The binder covered a patch of exposed strands and loops, bordered by helices, on a peptidase C39 domain-containing protein from Rhodospirillaceae. It was a 63-residue minibinder with three helices. All structures and outcomes here were computed, with no laboratory measurement behind them.

Target sequence: MPEGSLPGLEVDTCFLRRLTTLARGRGLSVDPRAVGTRHGFTGDPVSLATVLAVAAEIGLPARHHRLDWRGLGALRDALPALMIFRDQSTAILDGFEGEEAEGGPAAVLVREDGDDDEPGEVTRLSLDRDDLGPLWCGDLLVFDI

Starting binder: NPPPPTISQLISQAREAFEVLRKEREAGLSGELYEKKKKEVKKTFREEVKEYLKSPYFRRRRR

Modelled complex:
Amino acid sequence: MPEGSLPGLEVDTCFLRRLTTLARGRGLSVDPRAVGTRHGFTGDPVSLATVLAVAAEIGLPARHHRLDWRGLGALRDALPALMIFRDQSTAILDGFEGEEAEGGPAAVLVREDGDDDEPGEVTRLSLDRDDLGPLWCGDLLVFDI
Amino acid sequence: NPPPPTISQLISQAREAFEVLRKEREAGLSGELYEKKKKEVKKTFREEVKEYLKSPYFRRRRR
């Protein structure tokens, strides 16, 4: 029994909208209502294991990481990723701002909206280290490309 | 009264406000006023986050 296993991390079911967005961006077909029904979503948060199982089921196998700010810079080639916030809600991490340095990026770029069909740029919210610190304890999902 | 927004929803609200400002800038809003309004949006976001993190709604959801 690993002594360092995380306590049961739980995730708001809103993650499914973000996964659906990511899957459709890769040309995968996802019916989020059917997925939720199959997994018995009631509106209560679900376990991280369930989130990972759902991700694999819809064609986006994922791995959970727990990083600090410095560790975010290593993800540049692994975006988009899914951030899991302290209140169990989620958003898509799909960019960085500023020059990369050994201390990490100047800011992360996040969005939560589900559909990228709009022409032109999708507005992202820029969060610097001081913005993100109170919101996020380091949990995110990285997807295989 | 509706429940307060989650972190994800606060992000959404801030993004929508920035999108409105971007369109106003393209339609002729001065650069000076645009930059001032962007700072106001970010300040509002930070204030709303601070209040949410103190609230019983956050305490029920956090781990």

The patch had a hydrophobic middle, formed by the target's F85, V110, L125, L127 and L135, with acidic residues such as D87, E112 and D131 around it. Each candidate carried swaps in the binder and was compared with the running best, initially the starting design.

## Candidate 1

F45Y added a hydroxyl to a helix 2 ring lying against the target's L125 and L127, and R63F replaced the terminal residue, which grazed the target's R86 and Q88. Predicted affinity decreased sharply. No reliable pose emerged, possibly because a hydroxyl is costly to bury among leucines.

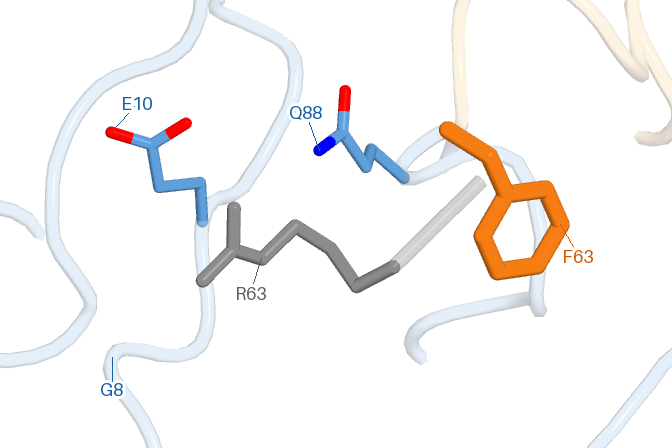
R63F, overlaid on the earlier pose near target G8, E10 and Q88, with the old side chain gray, the new one orange and target residues blue. Only one of the repeated predictions is pictured each time, with dashes for its possible hydrogen bonds; the text counts only contacts that most of the models share.

## Candidate 2

E19Y removed a helix 1 glutamate hydrogen-bonded to the target's T123, while L53K changed a helix 2 leucine at the edge of the target's P134. By the model, this candidate was less likely to bind. K53 settled against P134, but Y19 only brushed T123. The missing hydrogen bond may have mattered, as may contacts lost between helix 3 and the target's D12 and D87.

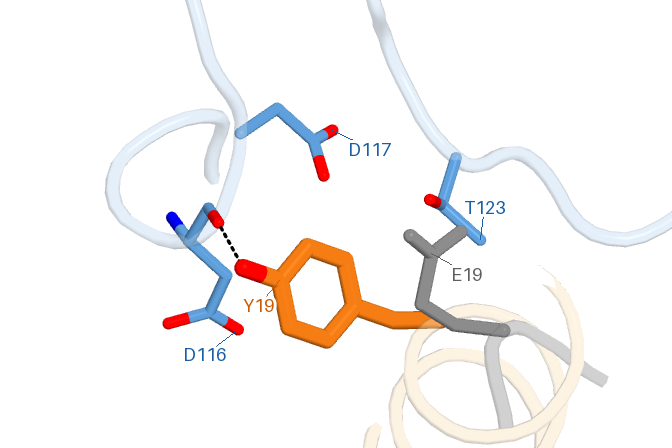
E19Y with target D116, D117 and T123.

## Candidate 3

I11V shortened a helix 1 residue nestled among the target's F85, V110 and L125. R61K replaced a helix 3 arginine that formed a salt bridge to the target's D12 and hydrogen bonds at D87 and Q88. Predicted affinity held steady. V11 kept only L125, and K61 merely rested on D87. The contacts did not explain this tolerance, though both swaps preserved their chemical class.

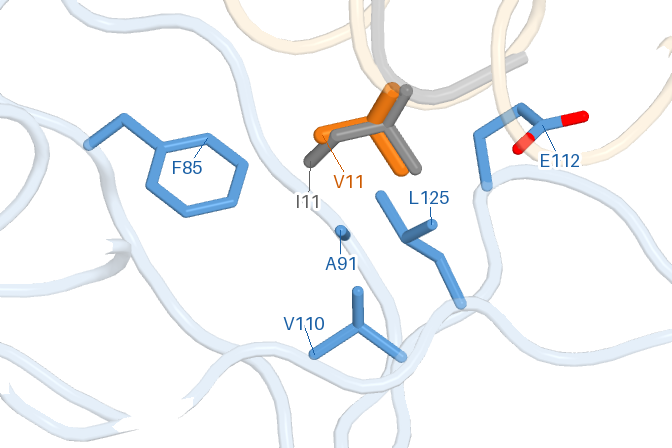
I11V with target F85, V110 and L125.

## Candidate 4

F45K put a charge in place of the ring on the target's L125 and L127, and R61H changed the partner of the target's D12. The model judged binding far less likely and could not place the binder with confidence. Burying a lysine among leucines was a plausible cause, although H61 could have contributed.

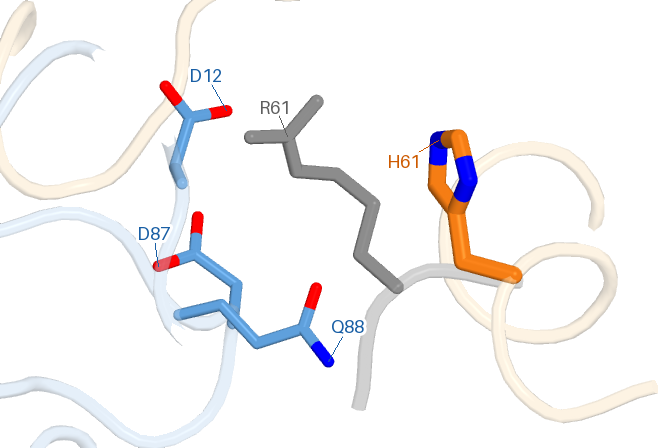
R61H, overlaid on the earlier pose, with target D12, D87 and Q88.

## Candidate 5

I11V, F45L and L53V shrank hydrophobic residues facing the target's central patch and, for L53, its P134. Predicted affinity decreased steeply, and the pose became uncertain. Since V11 had been tolerated before, suspicion fell on the other swaps or on the combined loss of bulk. Position 45 may have needed phenylalanine's shape as well as its hydrophobicity.

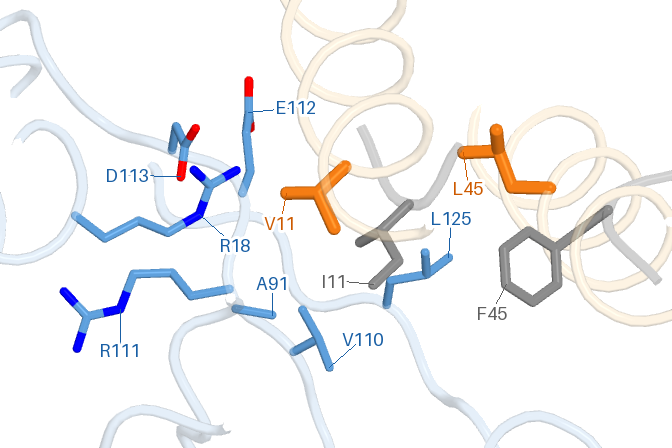
I11V and F45L with target V110, E112 and L125.

## Candidate 6

F58W enlarged a helix 3 ring resting on the target's R86 and D87, and R61Q neutralized the arginine paired with the target's D12. Predicted affinity decreased. W58 hardly reached R86 and Q61 hardly reached D87, suggesting that helix 3 had loosened its hold on this loop.

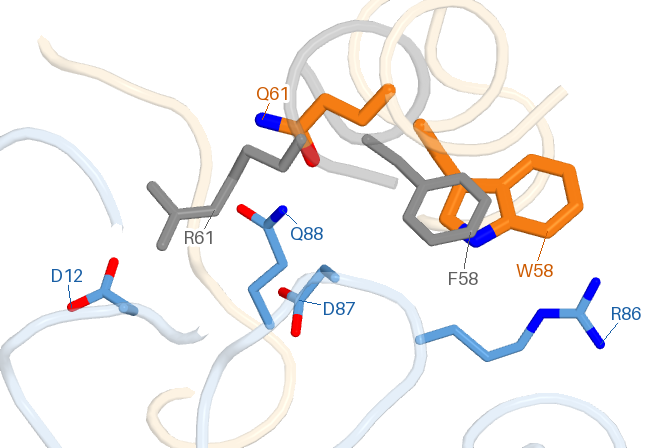
R61Q and F58W with target D12, R86, D87 and Q88.

## Candidate 7

I11L altered the branching of the residue on the target's F85, V110 and L125. Y52H changed a helix 2 hydrogen-bond partner of the target's D87, and R63M replaced the loosely engaged terminus. This candidate was much less likely to bind, by the model. L11 traded L125 for L127, H52 still bonded to D87, and M63 found no lasting partner. The binder's R61 lost its salt bridge, but that had been tolerated in candidate 3, so the large drop remained unexplained.

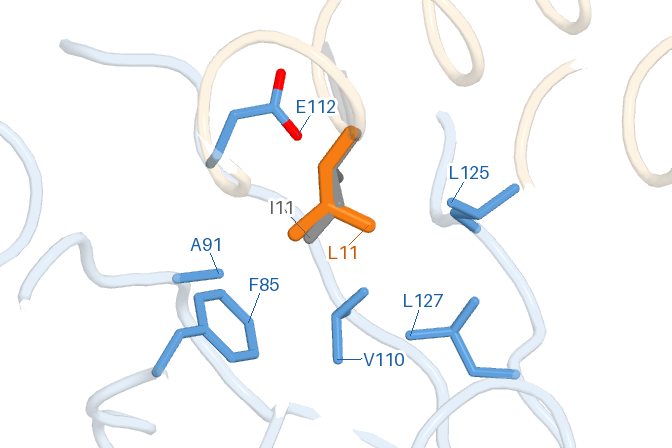
I11L with target F85, V110, L125 and L127.

## Candidate 8

S8A removed a helix 1 hydroxyl that bonded to the target's R18 and T90 backbone. R63Q neutralized the terminal side chain near the target's R86 and Q88. Predicted affinity increased, and this became the running best. A8 retained just the backbone bond to the target's S89, while Q63 lightly touched the target's G8 and Q88. Less positive charge near R86 might have helped, but earlier candidates with a neutral residue 63 had fared poorly, and neither swap was tested alone.

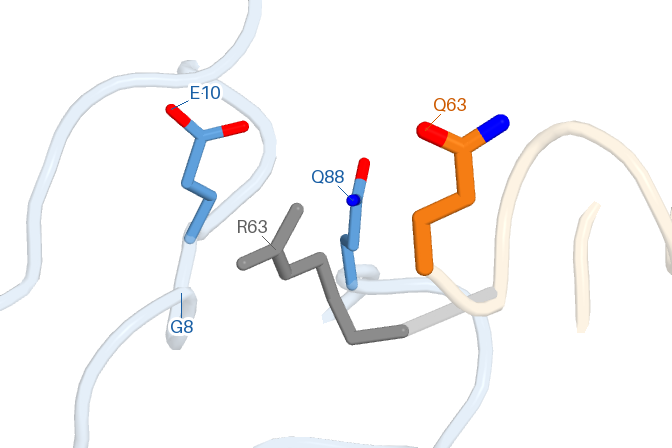
R63Q with target G8, E10 and Q88.

## Candidate 9

A17G in helix 1, with G31A and K36R in helix 2, changed residues that had no stable contact with the target. Predicted affinity was essentially unchanged. The new residues also stayed clear of the interface, which probably explained the indifference, and they were not kept.

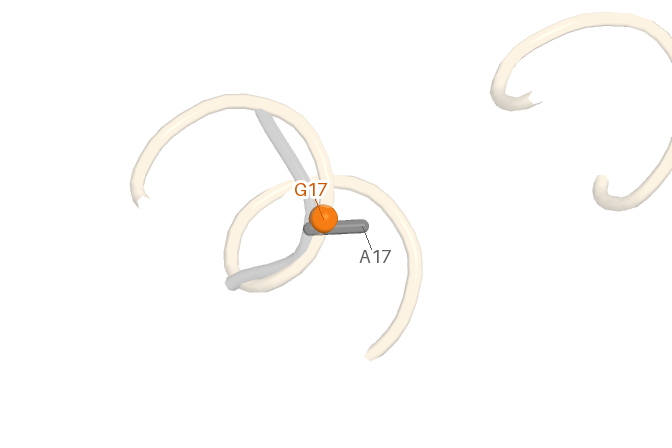
A17G, with no target residue near enough to be drawn.

## Candidate 10

A8H enlarged the residue beside the target's S89, K23N changed one away from the interface, and R62Y removed a positive charge near the target's R86. The model rated binding less likely. H8 bonded to the target's R18 and pressed on S89 and E112, while Y62 lay on the target's D87 and Q88. The binder's R61 lost contacts there, so the new rings may have disturbed the fit despite gaining partners.

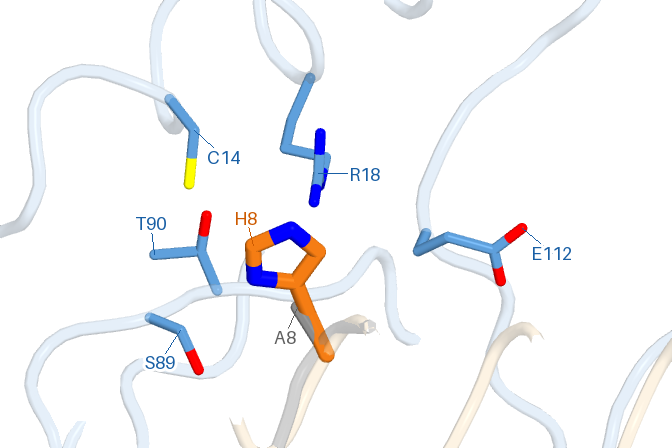
A8H with target R18, S89, T90 and E112.

## Candidate 11

I7R charged a helix 1 residue tucked against the target's F85, D87 and L135. R15D reversed the charge paired with the target's E112, and V49Y enlarged a helix 2 residue on the target's L135. A large decrease in predicted affinity followed, with no dependable pose. Buried charge, repulsion from E112 and crowding were all plausible causes.

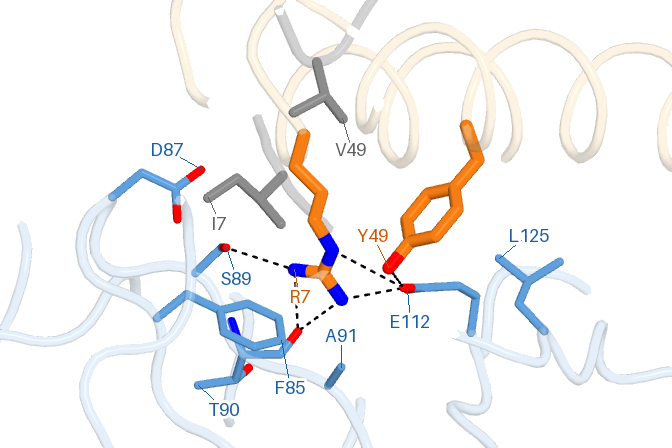
I7R and V49Y with target F85, D87, E112 and L125.

## Candidate 12

I11Q made a central hydrophobic contact polar. R15Q and R46I removed arginines paired, respectively, with the target's E112 and with its D128 and D131. Binding became far less likely, by the model, which settled on no clear pose. Hydrophobic packing and charge pairing were probably weakened together.

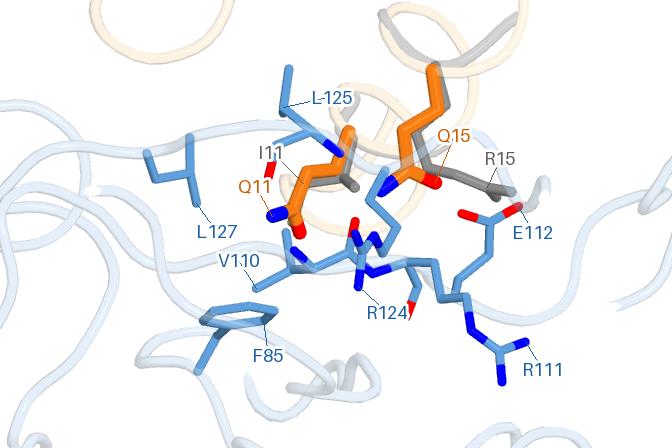
R15Q and I11Q, overlaid on the earlier pose, with target F85, V110, E112 and L125.

## Candidate 13

R22M changed a helix 1 residue skimming the target's E121 and T123. R46K altered the partner of the target's D128 and D131, and F58L removed the ring on the target's R86 and D87. Predicted affinity decreased. M22 remained peripheral, K46 paired with D131 alone, and L58 scarcely met R86. As with W58, poorer packing on that loop may have contributed.

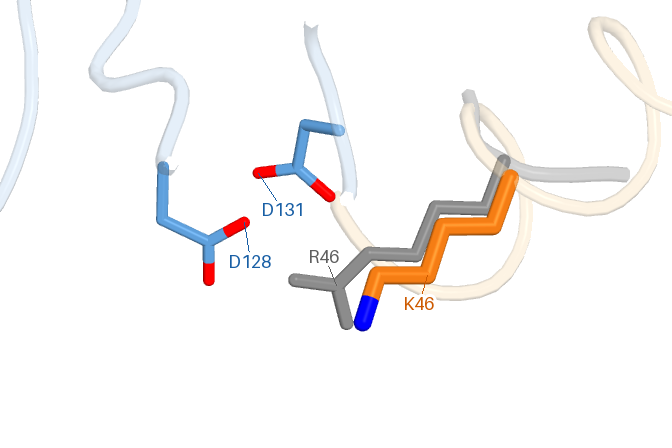
R46K with target D128 and D131.

## Candidate 14

I7L reshaped the residue on the target's F85 and L135, Y52F deleted the hydroxyl bonded to the target's D87, and F58L again replaced the ring beside it. Predicted affinity decreased greatly. L7 kept the same partners, but F52 could not hydrogen-bond, and the binder's L58 and R61 drew away from D87. The combined losses around that aspartate were a likely reason.

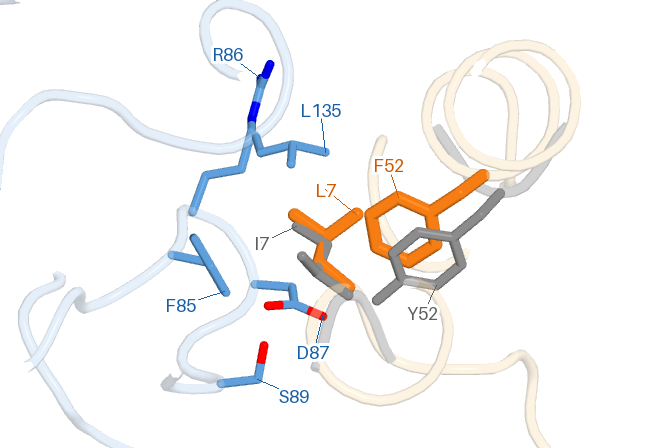
I7L and Y52F with target F85, D87 and L135.

## Candidate 15

E19R reversed the charge of the residue bonded to the target's T123. K42M replaced a helix 2 lysine linked to the target's S126 backbone and D131, and Y57E changed a helix 3 residue with no regular partner. By the model, this candidate was more likely to bind, and it became the running best. R19 formed salt bridges with the target's D116 and D117, and the binder's R22 took over bonding to T123. M42 made only glancing contact, E57 made none, and the binder's R46 let go of D128. Matching the acidic loop's charge was the likeliest benefit, though E19R was not isolated.

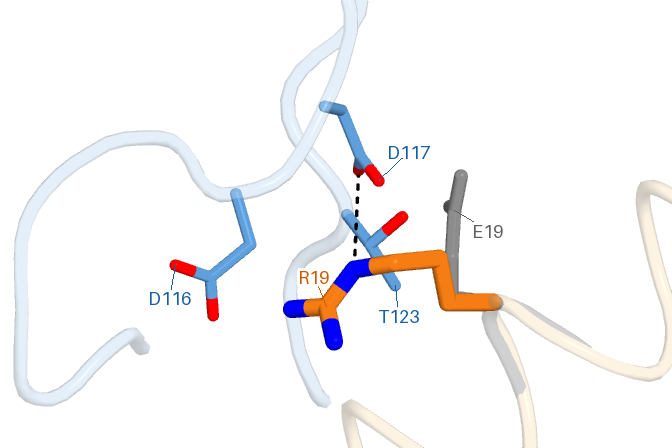
E19R with target D116, D117 and T123.

## Candidate 16

A8S restored the hydroxyl beside the target's S89, and S12Y enlarged a helix 1 residue hydrogen-bonded to the target's E112. The likelihood of binding stayed about the same, by the model, so neither was kept. S8 made only the backbone bond, and Y12 leaned on E112 without bonding to it. That packing may have offset the lost bond.

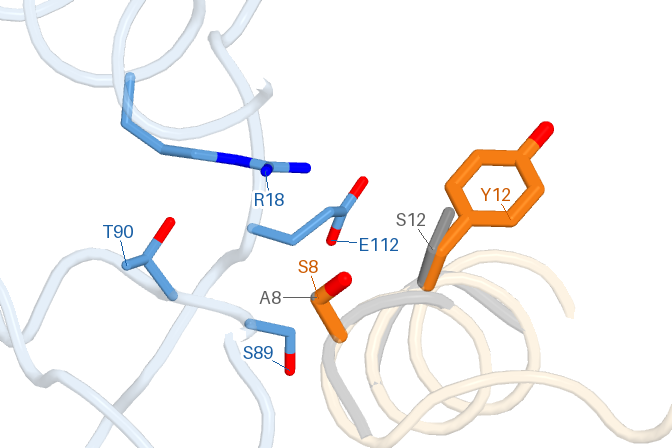
A8S and S12Y with target R18, S89, T90 and E112.

## Candidate 17

A8V added bulk beside the target's S89, I11H put a polar ring against the target's F85, V110 and L125, and F18W enlarged a helix 1 ring on L125. Predicted affinity decreased drastically. V8 lost the backbone bond, H11 exchanged V110 for E112, and W18 extended to the target's S126. The binder's I7 left F85 and its R15 left L125, suggesting that helix 1 no longer sat snugly.

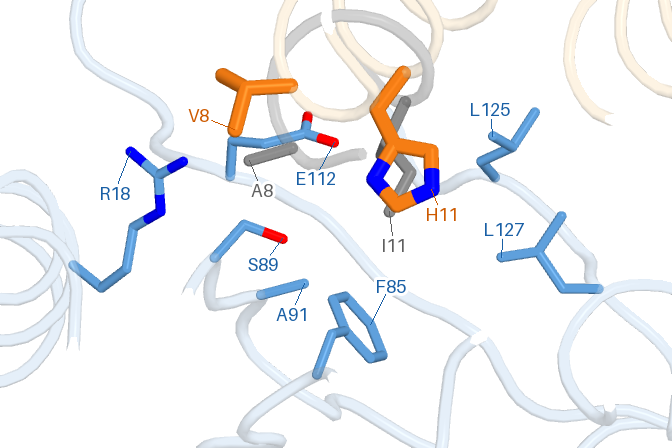
I11H and A8V with target F85, S89, E112 and L125.

## What the target wanted

The best design overall was candidate 15, carrying S8A, E19R, K42M, Y57E and R63Q. In its confidently predicted complex, Q63 also touched the target's L9 and bonded to the backbones of E10 and R86.

Final binder: NPPPPTIAQLISQAREAFRVLRKEREAGLSGELYEKKKKEVMKTFREEVKEYLKSPEFRRRRQ

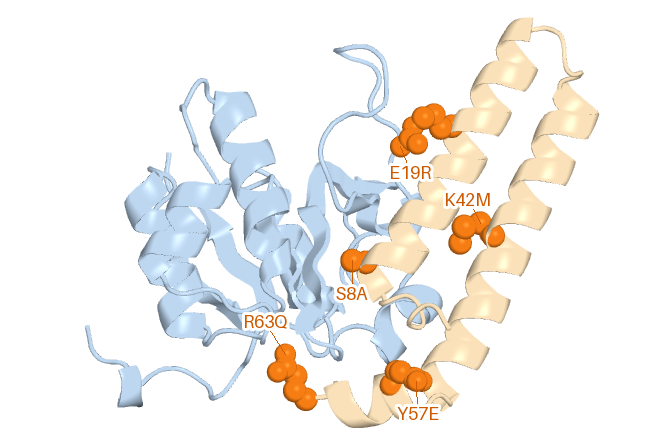
The whole final complex, target pale blue and binder pale orange, with side chains changed from the start as orange spheres.

The predictions favored hydrophobic binder residues at I7, I11, A14, F18, F45 and V49, covering the target's F85, V110, L125, L127 and L135. Valine was tolerated at position 11 in one pairing, whereas every candidate that replaced F45 lost its pose.

Around this core, they favored positive binder side chains facing acidic ones: R15 with the target's E112, R19 with D116 and D117, and R46 with D131. The target's D87 loop was best served by the binder's Y52, F58 and a basic residue at 61, and position 8 fared best when small. Because swaps came in groups, these preferences remained inferences. The changes to avoid, by the model, were polar or charged residues in the core, extra bulk on the contact face of helix 1, and the loss of several contacts around the target's D87 at once.